Mutating a nanobody against ribosomal protein uL18

The target is large ribosomal subunit protein uL18: MIIKPSRNELRKKRHLRVRKKVFGTPERPRLNVYKSLKHIYAQIIDDTKGHTLVSASTLDPELRDVAKGANKQSAKLVGELIAKRALEKGIKDVVFDRGGYLYHGVVKELADAARQAGLNF

The starting nanobody, numbered sequentially along its chain: QVQLVESGGGLVQAGGSLRLSCTASGRTSGLRMMAWFRQAPGKERDRVSAIYFLSDLTWYHDSVKGRFTISRDNAKNTVYLQMNSLKPEDTAVYYCAASKFPTGNSAHGYDYWGQGTQVTVSS

The two are predicted to dock like this:
Amino acid sequence: MIIKPSRNELRKKRHLRVRKKVFGTPERPRLNVYKSLKHIYAQIIDDTKGHTLVSASTLDPELRDVAKGANKQSAKLVGELIAKRALEKGIKDVVFDRGGYLYHGVVKELADAARQAGLNF
Amino acid sequence: QVQLVESGGGLVQAGGSLRLSCTASGRTSGLRMMAWFRQAPGKERDRVSAIYFLSDLTWYHDSVKGRFTISRDNAKNTVYLQMNSLKPEDTAVYYCAASKFPTGNSAHGYDYWGQGTQVTVSS
Repeated sequence: MIIKPSRNELRKKRHLRVRKKVFGTPERPRLNVYKSLKHIYAQIIDDTKGHTLVSASTLDPELRDVAKGANKQSAKLVGELIAKRALEKGIKDVVFDRGGYLYHGVVKELADAARQAGLNF
Repeated sequence: QVQLVESGGGLVQAGGSLRLSCTASGRTSGLRMMAWFRQAPGKERDRVSAIYFLSDLTWYHDSVKGRFTISRDNAKNTVYLQMNSLKPEDTAVYYCAASKFPTGNSAHGYDYWGQGTQVTVSS
């Protein structure tokens, strides 16, 4: 009997490949995206220290009443919020880490909203 | 600077309808959402409805779902609140609010406010 890897295990393998090319510094920290069944998470990370500098998600009080599910509409909200919080801390330049996901749908909408709100990547 | 001007309030009998308007002027290009709040005497301001510009999402407080509809005329920088099947409990001052970023139910998260318009629903 062959046990097939889960979709999340396949995503993690793809993410390891992305991480070989994407490293966040204090000057250009890493914008990372993770999607669960119900929620979307974004983090901006300084990889030199392993610290999350800012985060935003569909669980934030600002978004939780309107962000229903891990969909494109919720992704736009999270993208706007992570950009707001980054800019408040003086972070404008980031390197984007698509988290082992394909660059379309939810991930693309989050990235586009973050750019529209003022992040550079 | 953004200015918000509400209109459309008034006195109406229970079961009636009103349409509130809120027009934004000034530096409106940075606005990301608008919302309606209401405040009854002795109560705090509560968010009634919101519209989020980039996502096109709308939100309604449970007490108004099915009766109120928020909409936006992007060309006129105007948001509307269509209020149907009004009840005496809907009596309040209604405020338009706007924010440069999406935010939730807390009034403190909103950057701009109108002066308010009175809605009175008689039984």

All structures and binding outcomes here are computed predictions, not laboratory measurements.

1. In the starting binder, the first parent sequence, Phe101 rests against target Lys84, and Gly104 shares a backbone hydrogen bond with target Glu62. What happens with glycine in place of Phe101 and lysine in place of Gly104?

Prediction: The variant comes out far behind, with no reliable binding pose. Lost aromatic packing or altered CDR3 flexibility could be responsible.

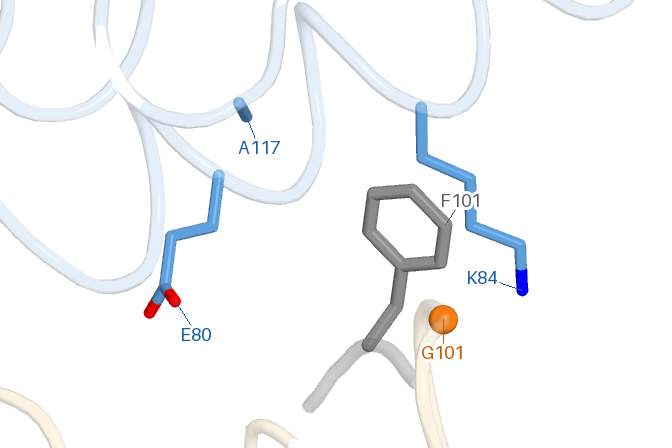
Glycine (orange) in place of Phe101 (gray), overlaid on the parent pose near target Glu80, Lys84 and Ala117 (blue). Throughout, dashed lines are the polar contacts of just the one model drawn; the text counts only contacts that most of the models share.

2. Binder Thr103 grazes target Glu62, while binder Asn105 hydrogen-bonds to target Asp65. How do alanine in place of Thr103 and proline in place of Asn105 fare?

Prediction: The calculation favors them, and both enter the parent sequence. Ala103 still grazes target Glu62, and Pro105 only brushes target Pro61 and Asp65. These contacts do not explain the gain, though proline may stiffen CDR3.

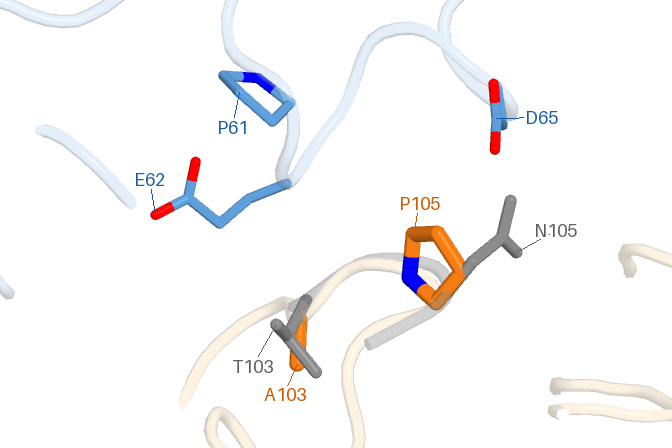
Alanine at 103 and proline at 105, near target Pro61, Glu62 and Asp65.

3. Leu57 in the binder's CDR2 contacts target Val66, Gln73 and Leu77; Pro105 skims target Pro61 and Asp65. What follows from arginine in place of Leu57 and tyrosine in place of Pro105?

Prediction: Binding is predicted to be much weaker, and no dependable complex emerges. Charge beside a hydrophobic patch, or extra bulk in CDR3, may interfere.

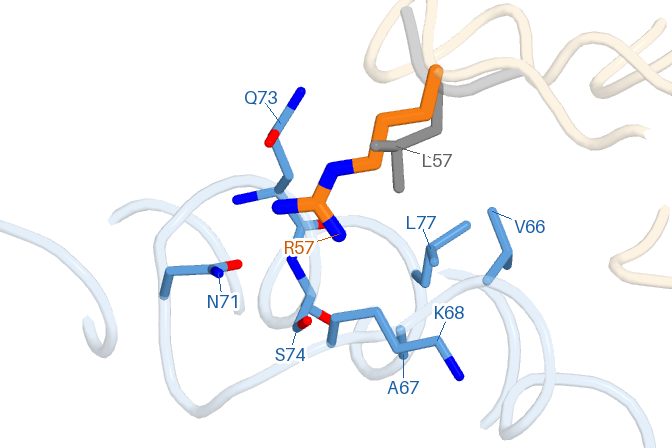
Arginine at 57, overlaid on the parent pose near target Val66, Gln73 and Leu77.

4. Arg32 in the binder's CDR1 forms a salt bridge with target Glu80 and hydrogen-bonds to target Gln116's backbone. Binder Leu54 lies against target Lys76, Glu80 and Ala113. What about leucine in place of Arg32 and isoleucine in place of Leu54?

Prediction: The calculation strongly disfavors the pair and leaves the pose uncertain. Leucine cannot make arginine's polar bonds, and isoleucine branches closer to the backbone; either could matter.

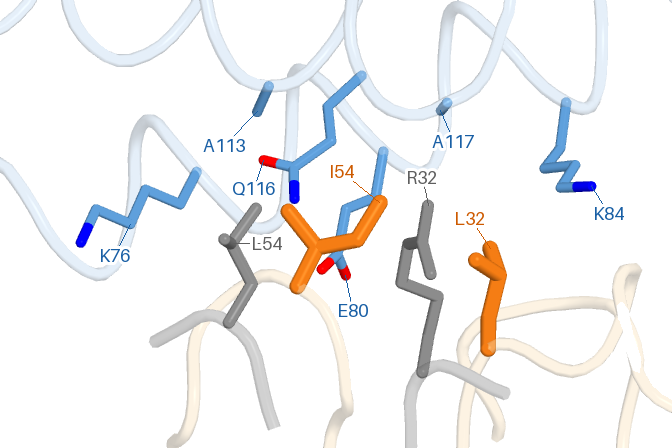
Leucine at 32 and isoleucine at 54, near target Lys76, Glu80, Ala113 and Gln116.

5. How does tryptophan in place of Leu54 alone suit the binder's contact with target Lys76, Glu80 and Ala113?

Prediction: This variant is predicted to bind far worse and cannot be placed reliably. The double ring is probably too large for this helical surface.

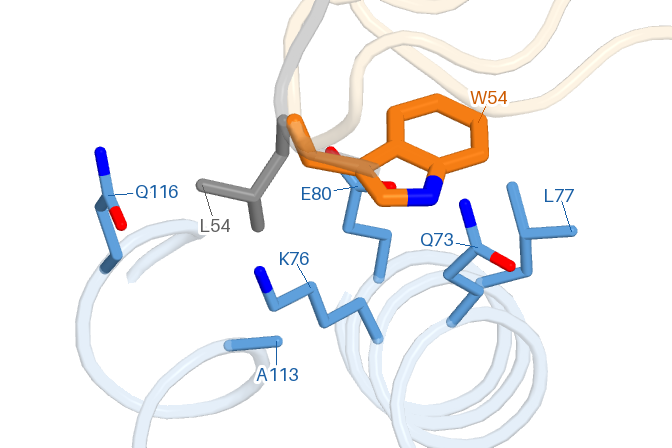
Tryptophan at 54, overlaid on the parent pose near target Lys76, Glu80 and Ala113.

6. Binder Ser55 touches target Gln73 and Lys76, its backbone hydrogen-bonding to the former. Binder Pro102 sits against target Leu77 and Glu80. What do aspartate in place of Ser55 and threonine in place of Pro102 do?

Prediction: They fall far behind, without a trustworthy pose. Added charge may suit the packing poorly, or CDR3 may miss proline's nonpolar ring.

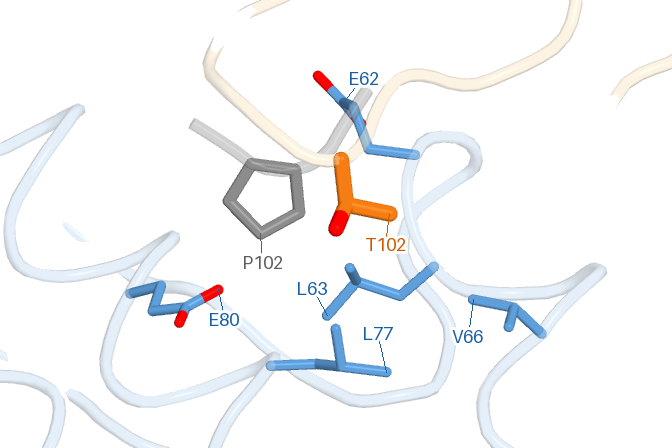
Threonine at 102, near target Leu63, Leu77 and Glu80.

7. Binder Arg32 bonds with target Glu80 and Gln116, and Pro102 meets target Leu77 and Glu80. How do serine in place of Arg32 and leucine in place of Pro102 compare?

Prediction: The variant comes out about level, so the parent sequence stays. Ser32 hydrogen-bonds to target Glu80 and Lys84, while Leu102 additionally reaches target Leu63 and Leu81. Broader packing may offset the lost salt bridge, although other contacts also shift.

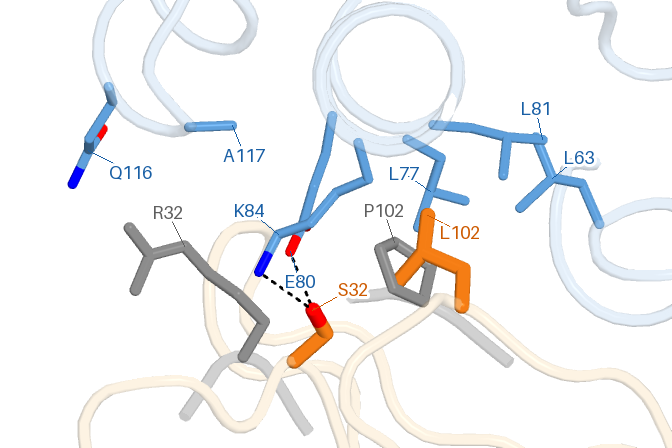
Serine at 32 and leucine at 102, near target Leu63, Glu80, Leu81 and Lys84.

8. Tyr52 in the binder's CDR2 leans on target Val66 and Leu77. What is the effect of tryptophan in place of Tyr52?

Prediction: Much weaker binding is expected. Tryptophan touches the same two residues, so the contacts offer no explanation; its larger ring may fit less comfortably.

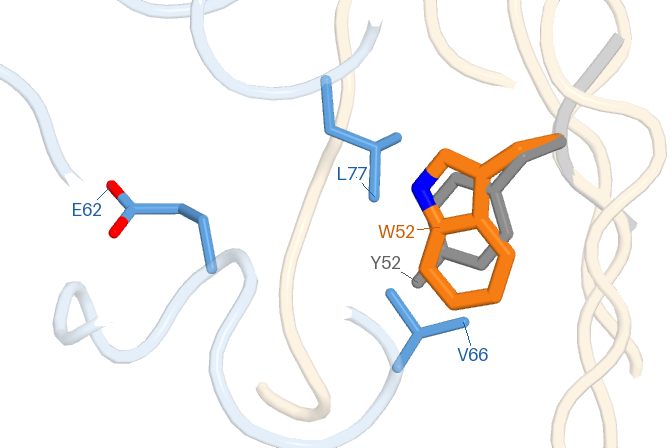
Tryptophan at 52, near target Glu62, Val66 and Leu77.

9. Binder Leu57 meets target Val66, Gln73 and Leu77, while Pro105 brushes target Pro61 and Asp65. What comes of isoleucine in place of Leu57 and leucine in place of Pro105?

Prediction: The pair is heavily disfavored, with no convincing placement. Altered branching or a looser CDR3 could be the cause.

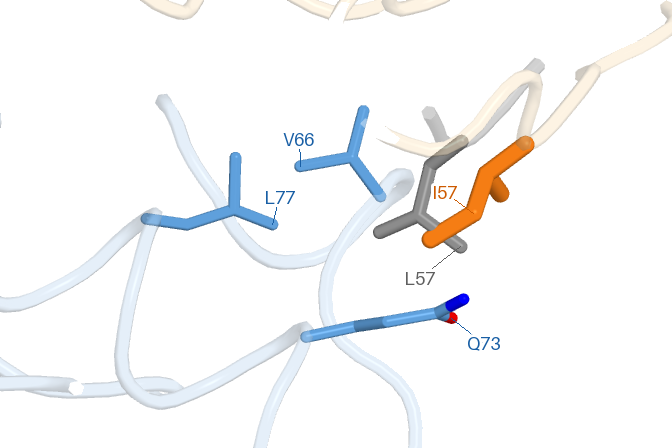
Isoleucine at 57, near target Val66, Gln73 and Leu77.

10. Binder Ser55 lies against target Gln73 and Lys76. What happens when alanine in place of Ser55 removes its hydroxyl?

Prediction: The variant is predicted to bind more tightly and becomes the parent sequence. Ala55 keeps the backbone hydrogen bond and packing with target Gln73, and touches target Leu77 instead of Lys76, while binder Leu57 loses that leucine contact. A methyl group plausibly suits this hydrophobic neighbor better.

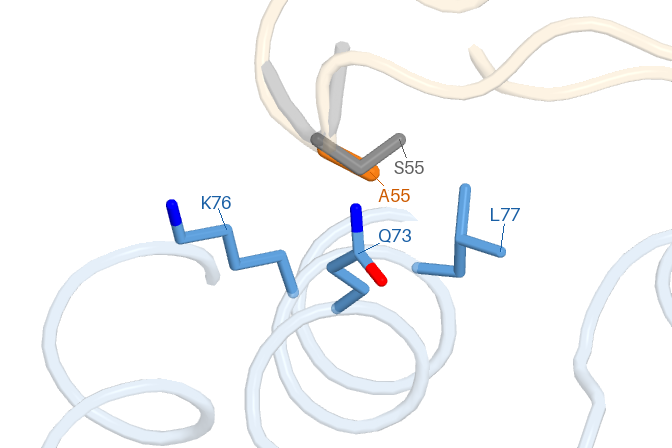
Alanine at 55, near target Gln73, Lys76 and Leu77.

11. Binder Arg32 engages target Glu80 and Gln116, and Trp59 covers target Asp65 and Val66. How do phenylalanine in place of Arg32 and asparagine in place of Trp59 fare?

Prediction: They come out far behind. Phe32 contacts target Leu77, Glu80 and Lys84, and Asn59 hydrogen-bonds to target Asp65, but binder Pro102 loses target Leu77 and Glu80. The new contacts apparently cannot compensate for lost packing and arginine's polar bonds.

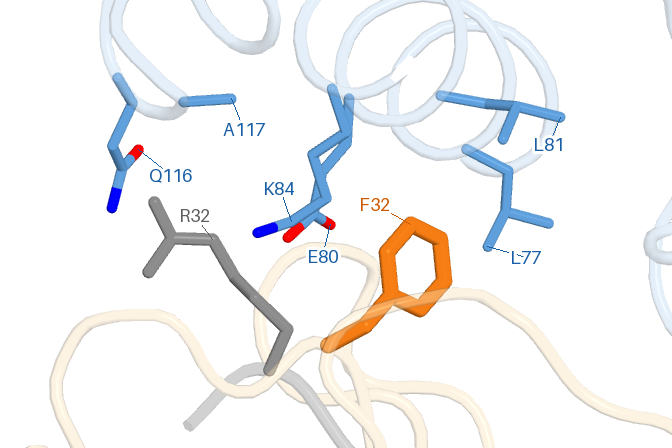
Phenylalanine at 32, near target Leu77, Glu80 and Lys84.

12. Binder Arg32 still bonds with target Glu80 and Gln116, whereas binder Met34 has no lasting target contact. What about serine in place of Arg32 and valine in place of Met34?

Prediction: Better binding is predicted, and both mutations join the parent sequence. Ser32 hydrogen-bonds to target Glu80; Val34 makes no steady contact. The salt bridge appears dispensable, and valine might help shape CDR1, but neither mutation can be credited alone.

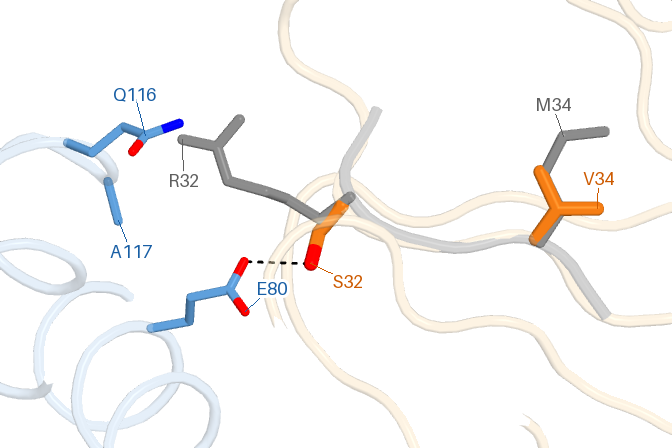
Serine at 32 and valine at 34, with target Glu80, Gln116 and Ala117.

13. Binder Ser32 now hydrogen-bonds to target Glu80. What does leucine in place of Ser32 do?

Prediction: It is predicted to bind far more weakly, and the pose is unresolved. This single mutation suggests that target Glu80 needs a polar partner here, as serine and arginine both provide.

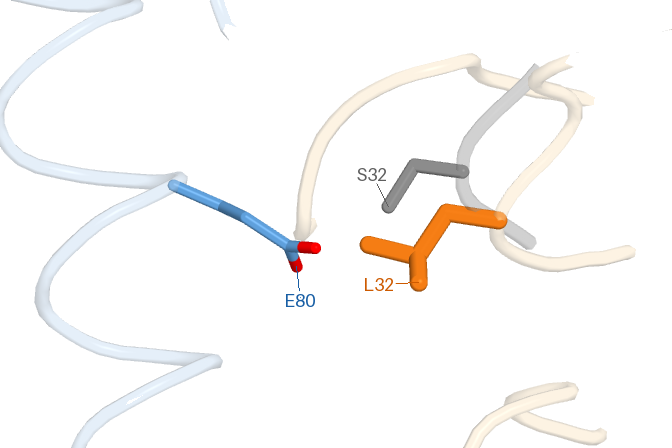
Leucine at 32, near target Glu80.

14. Binder Leu54 contacts target Lys76, Glu80 and Ala113, and Ala55 meets target Gln73 and Leu77. What follows from valine in place of Leu54 and glycine in place of Ala55?

Prediction: The calculation strongly disfavors this variant. Val54 reaches only target Lys76 and Leu77, Gly55 scarcely meets target Gln73, and binder Asp56 loses its backbone hydrogen bond to that glutamine. The smaller residues probably leave the interface underfilled.

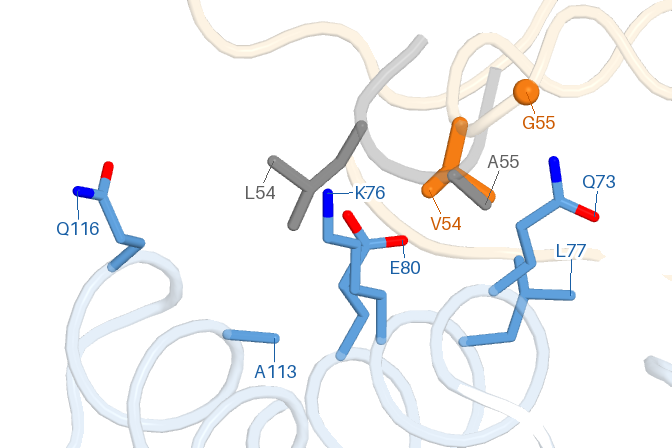
Valine at 54 and glycine at 55, near target Gln73, Lys76 and Leu77.

15. Binder Ser32 bonds to target Glu80, and Tyr52 rests on target Val66 and Leu77. How do tyrosine in place of Ser32 and histidine in place of Tyr52 compare?

Prediction: They trail far behind, yielding no reliable complex. Tyrosine may crowd position 32, while histidine offers less hydrophobic surface.

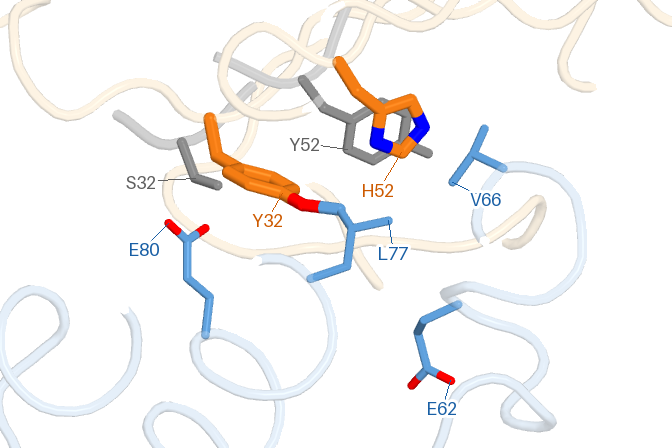
Tyrosine at 32 and histidine at 52, near target Val66, Leu77 and Glu80.

16. Binder Tyr52 contacts target Val66 and Leu77; binder Thr58 just grazes that valine. What happens with arginine in place of Tyr52 and proline in place of Thr58?

Prediction: Computed binding is much worse, with placement uncertain. Arginine may suit the nonpolar patch poorly, or proline may distort the backbone.

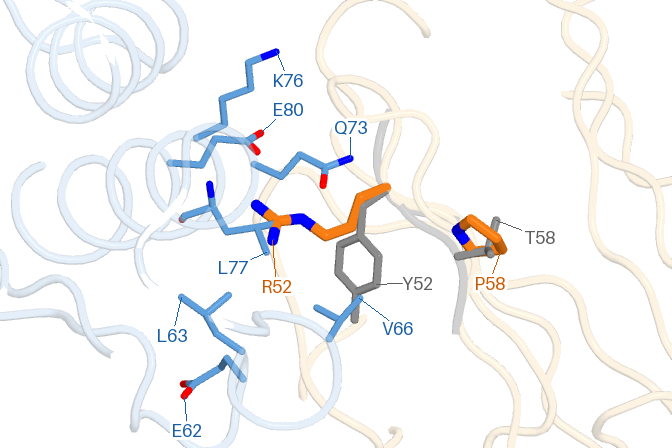
Arginine at 52 and proline at 58, overlaid on the parent pose near target Val66 and Leu77.

17. With binder Ser32 bonded to target Glu80 and Tyr52 against target Val66 and Leu77, what does leucine in place of each do?

Prediction: The variant is sharply disfavored and lacks a credible pose. Leucine at 32 does similar damage alone, so the effect at 52 remains unclear.

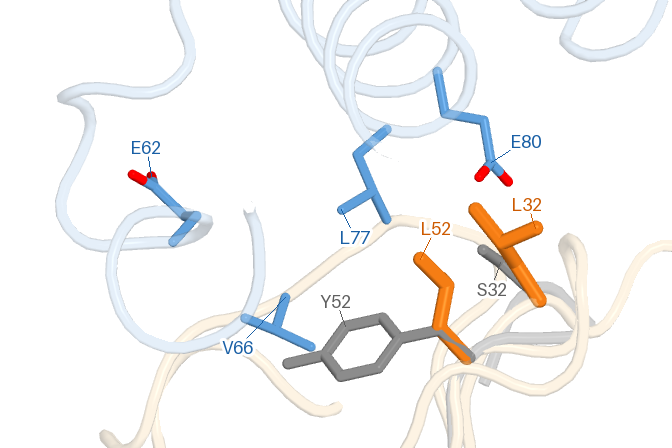
Leucines at 32 and 52, near target Val66, Leu77 and Glu80.

18. Ala107 in the binder's CDR3 has no consistent target contact. What comes of proline in place of Ala107?

Prediction: Predicted binding is about unchanged, and the parent sequence stays. Pro107 likewise makes no steady contact, which probably explains the tolerance, although binder Trp59 picks up target Val66.

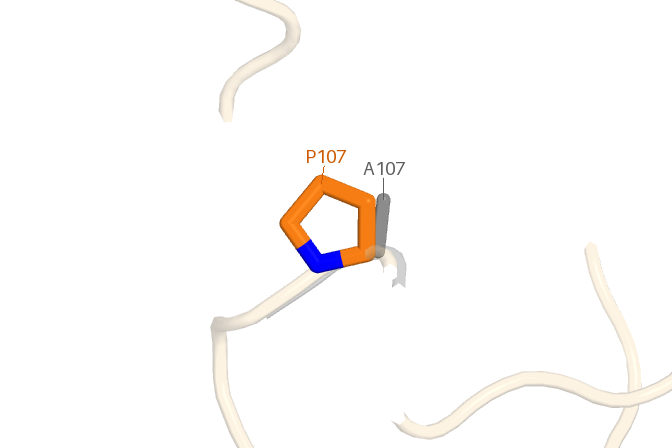
Proline at 107, with no target residue close enough to show.

The best design is variant 12, predicted to bind far better than the start. It carries Ser32, Val34, Ala55, Ala103 and Pro105: QVQLVESGGGLVQAGGSLRLSCTASGRTSGLSMVAWFRQAPGKERDRVSAIYFLADLTWYHDSVKGRFTISRDNAKNTVYLQMNSLKPEDTAVYYCAASKFPAGPSAHGYDYWGQGTQVTVSS

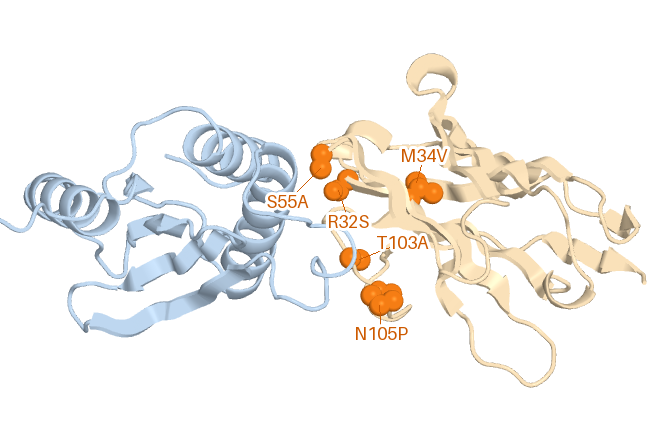
The final complex, with the target pale blue, the binder pale orange and the mutated side chains as orange spheres.

Against this target, the predictions favor closely fitted, largely hydrophobic packing from CDR2: Tyr52 on target Val66 and Leu77, Leu54 on target Lys76, Glu80 and Ala113, a small Ala55 on target Gln73 and Leu77, Leu57 on target Val66 and Gln73, and Trp59 on target Asp65. CDR3 adds Phe101 on target Lys84 and Leu87, and Pro102 on target Leu63, Leu77 and Glu80.

Polar bonds complete the modelled interface: Ser32 to target Glu80, framework Arg47 to target Asp65, and the backbones of Ala55 and Asp56 to target Gln73. The predictions argue most clearly against leucine at binder position 32 and tryptophan at 52 or 54. Adding charge at 52, 55 or 57, placing an aromatic ring at 32, and shrinking 54 and 55 also look unfavorable, though that evidence comes only from paired mutations.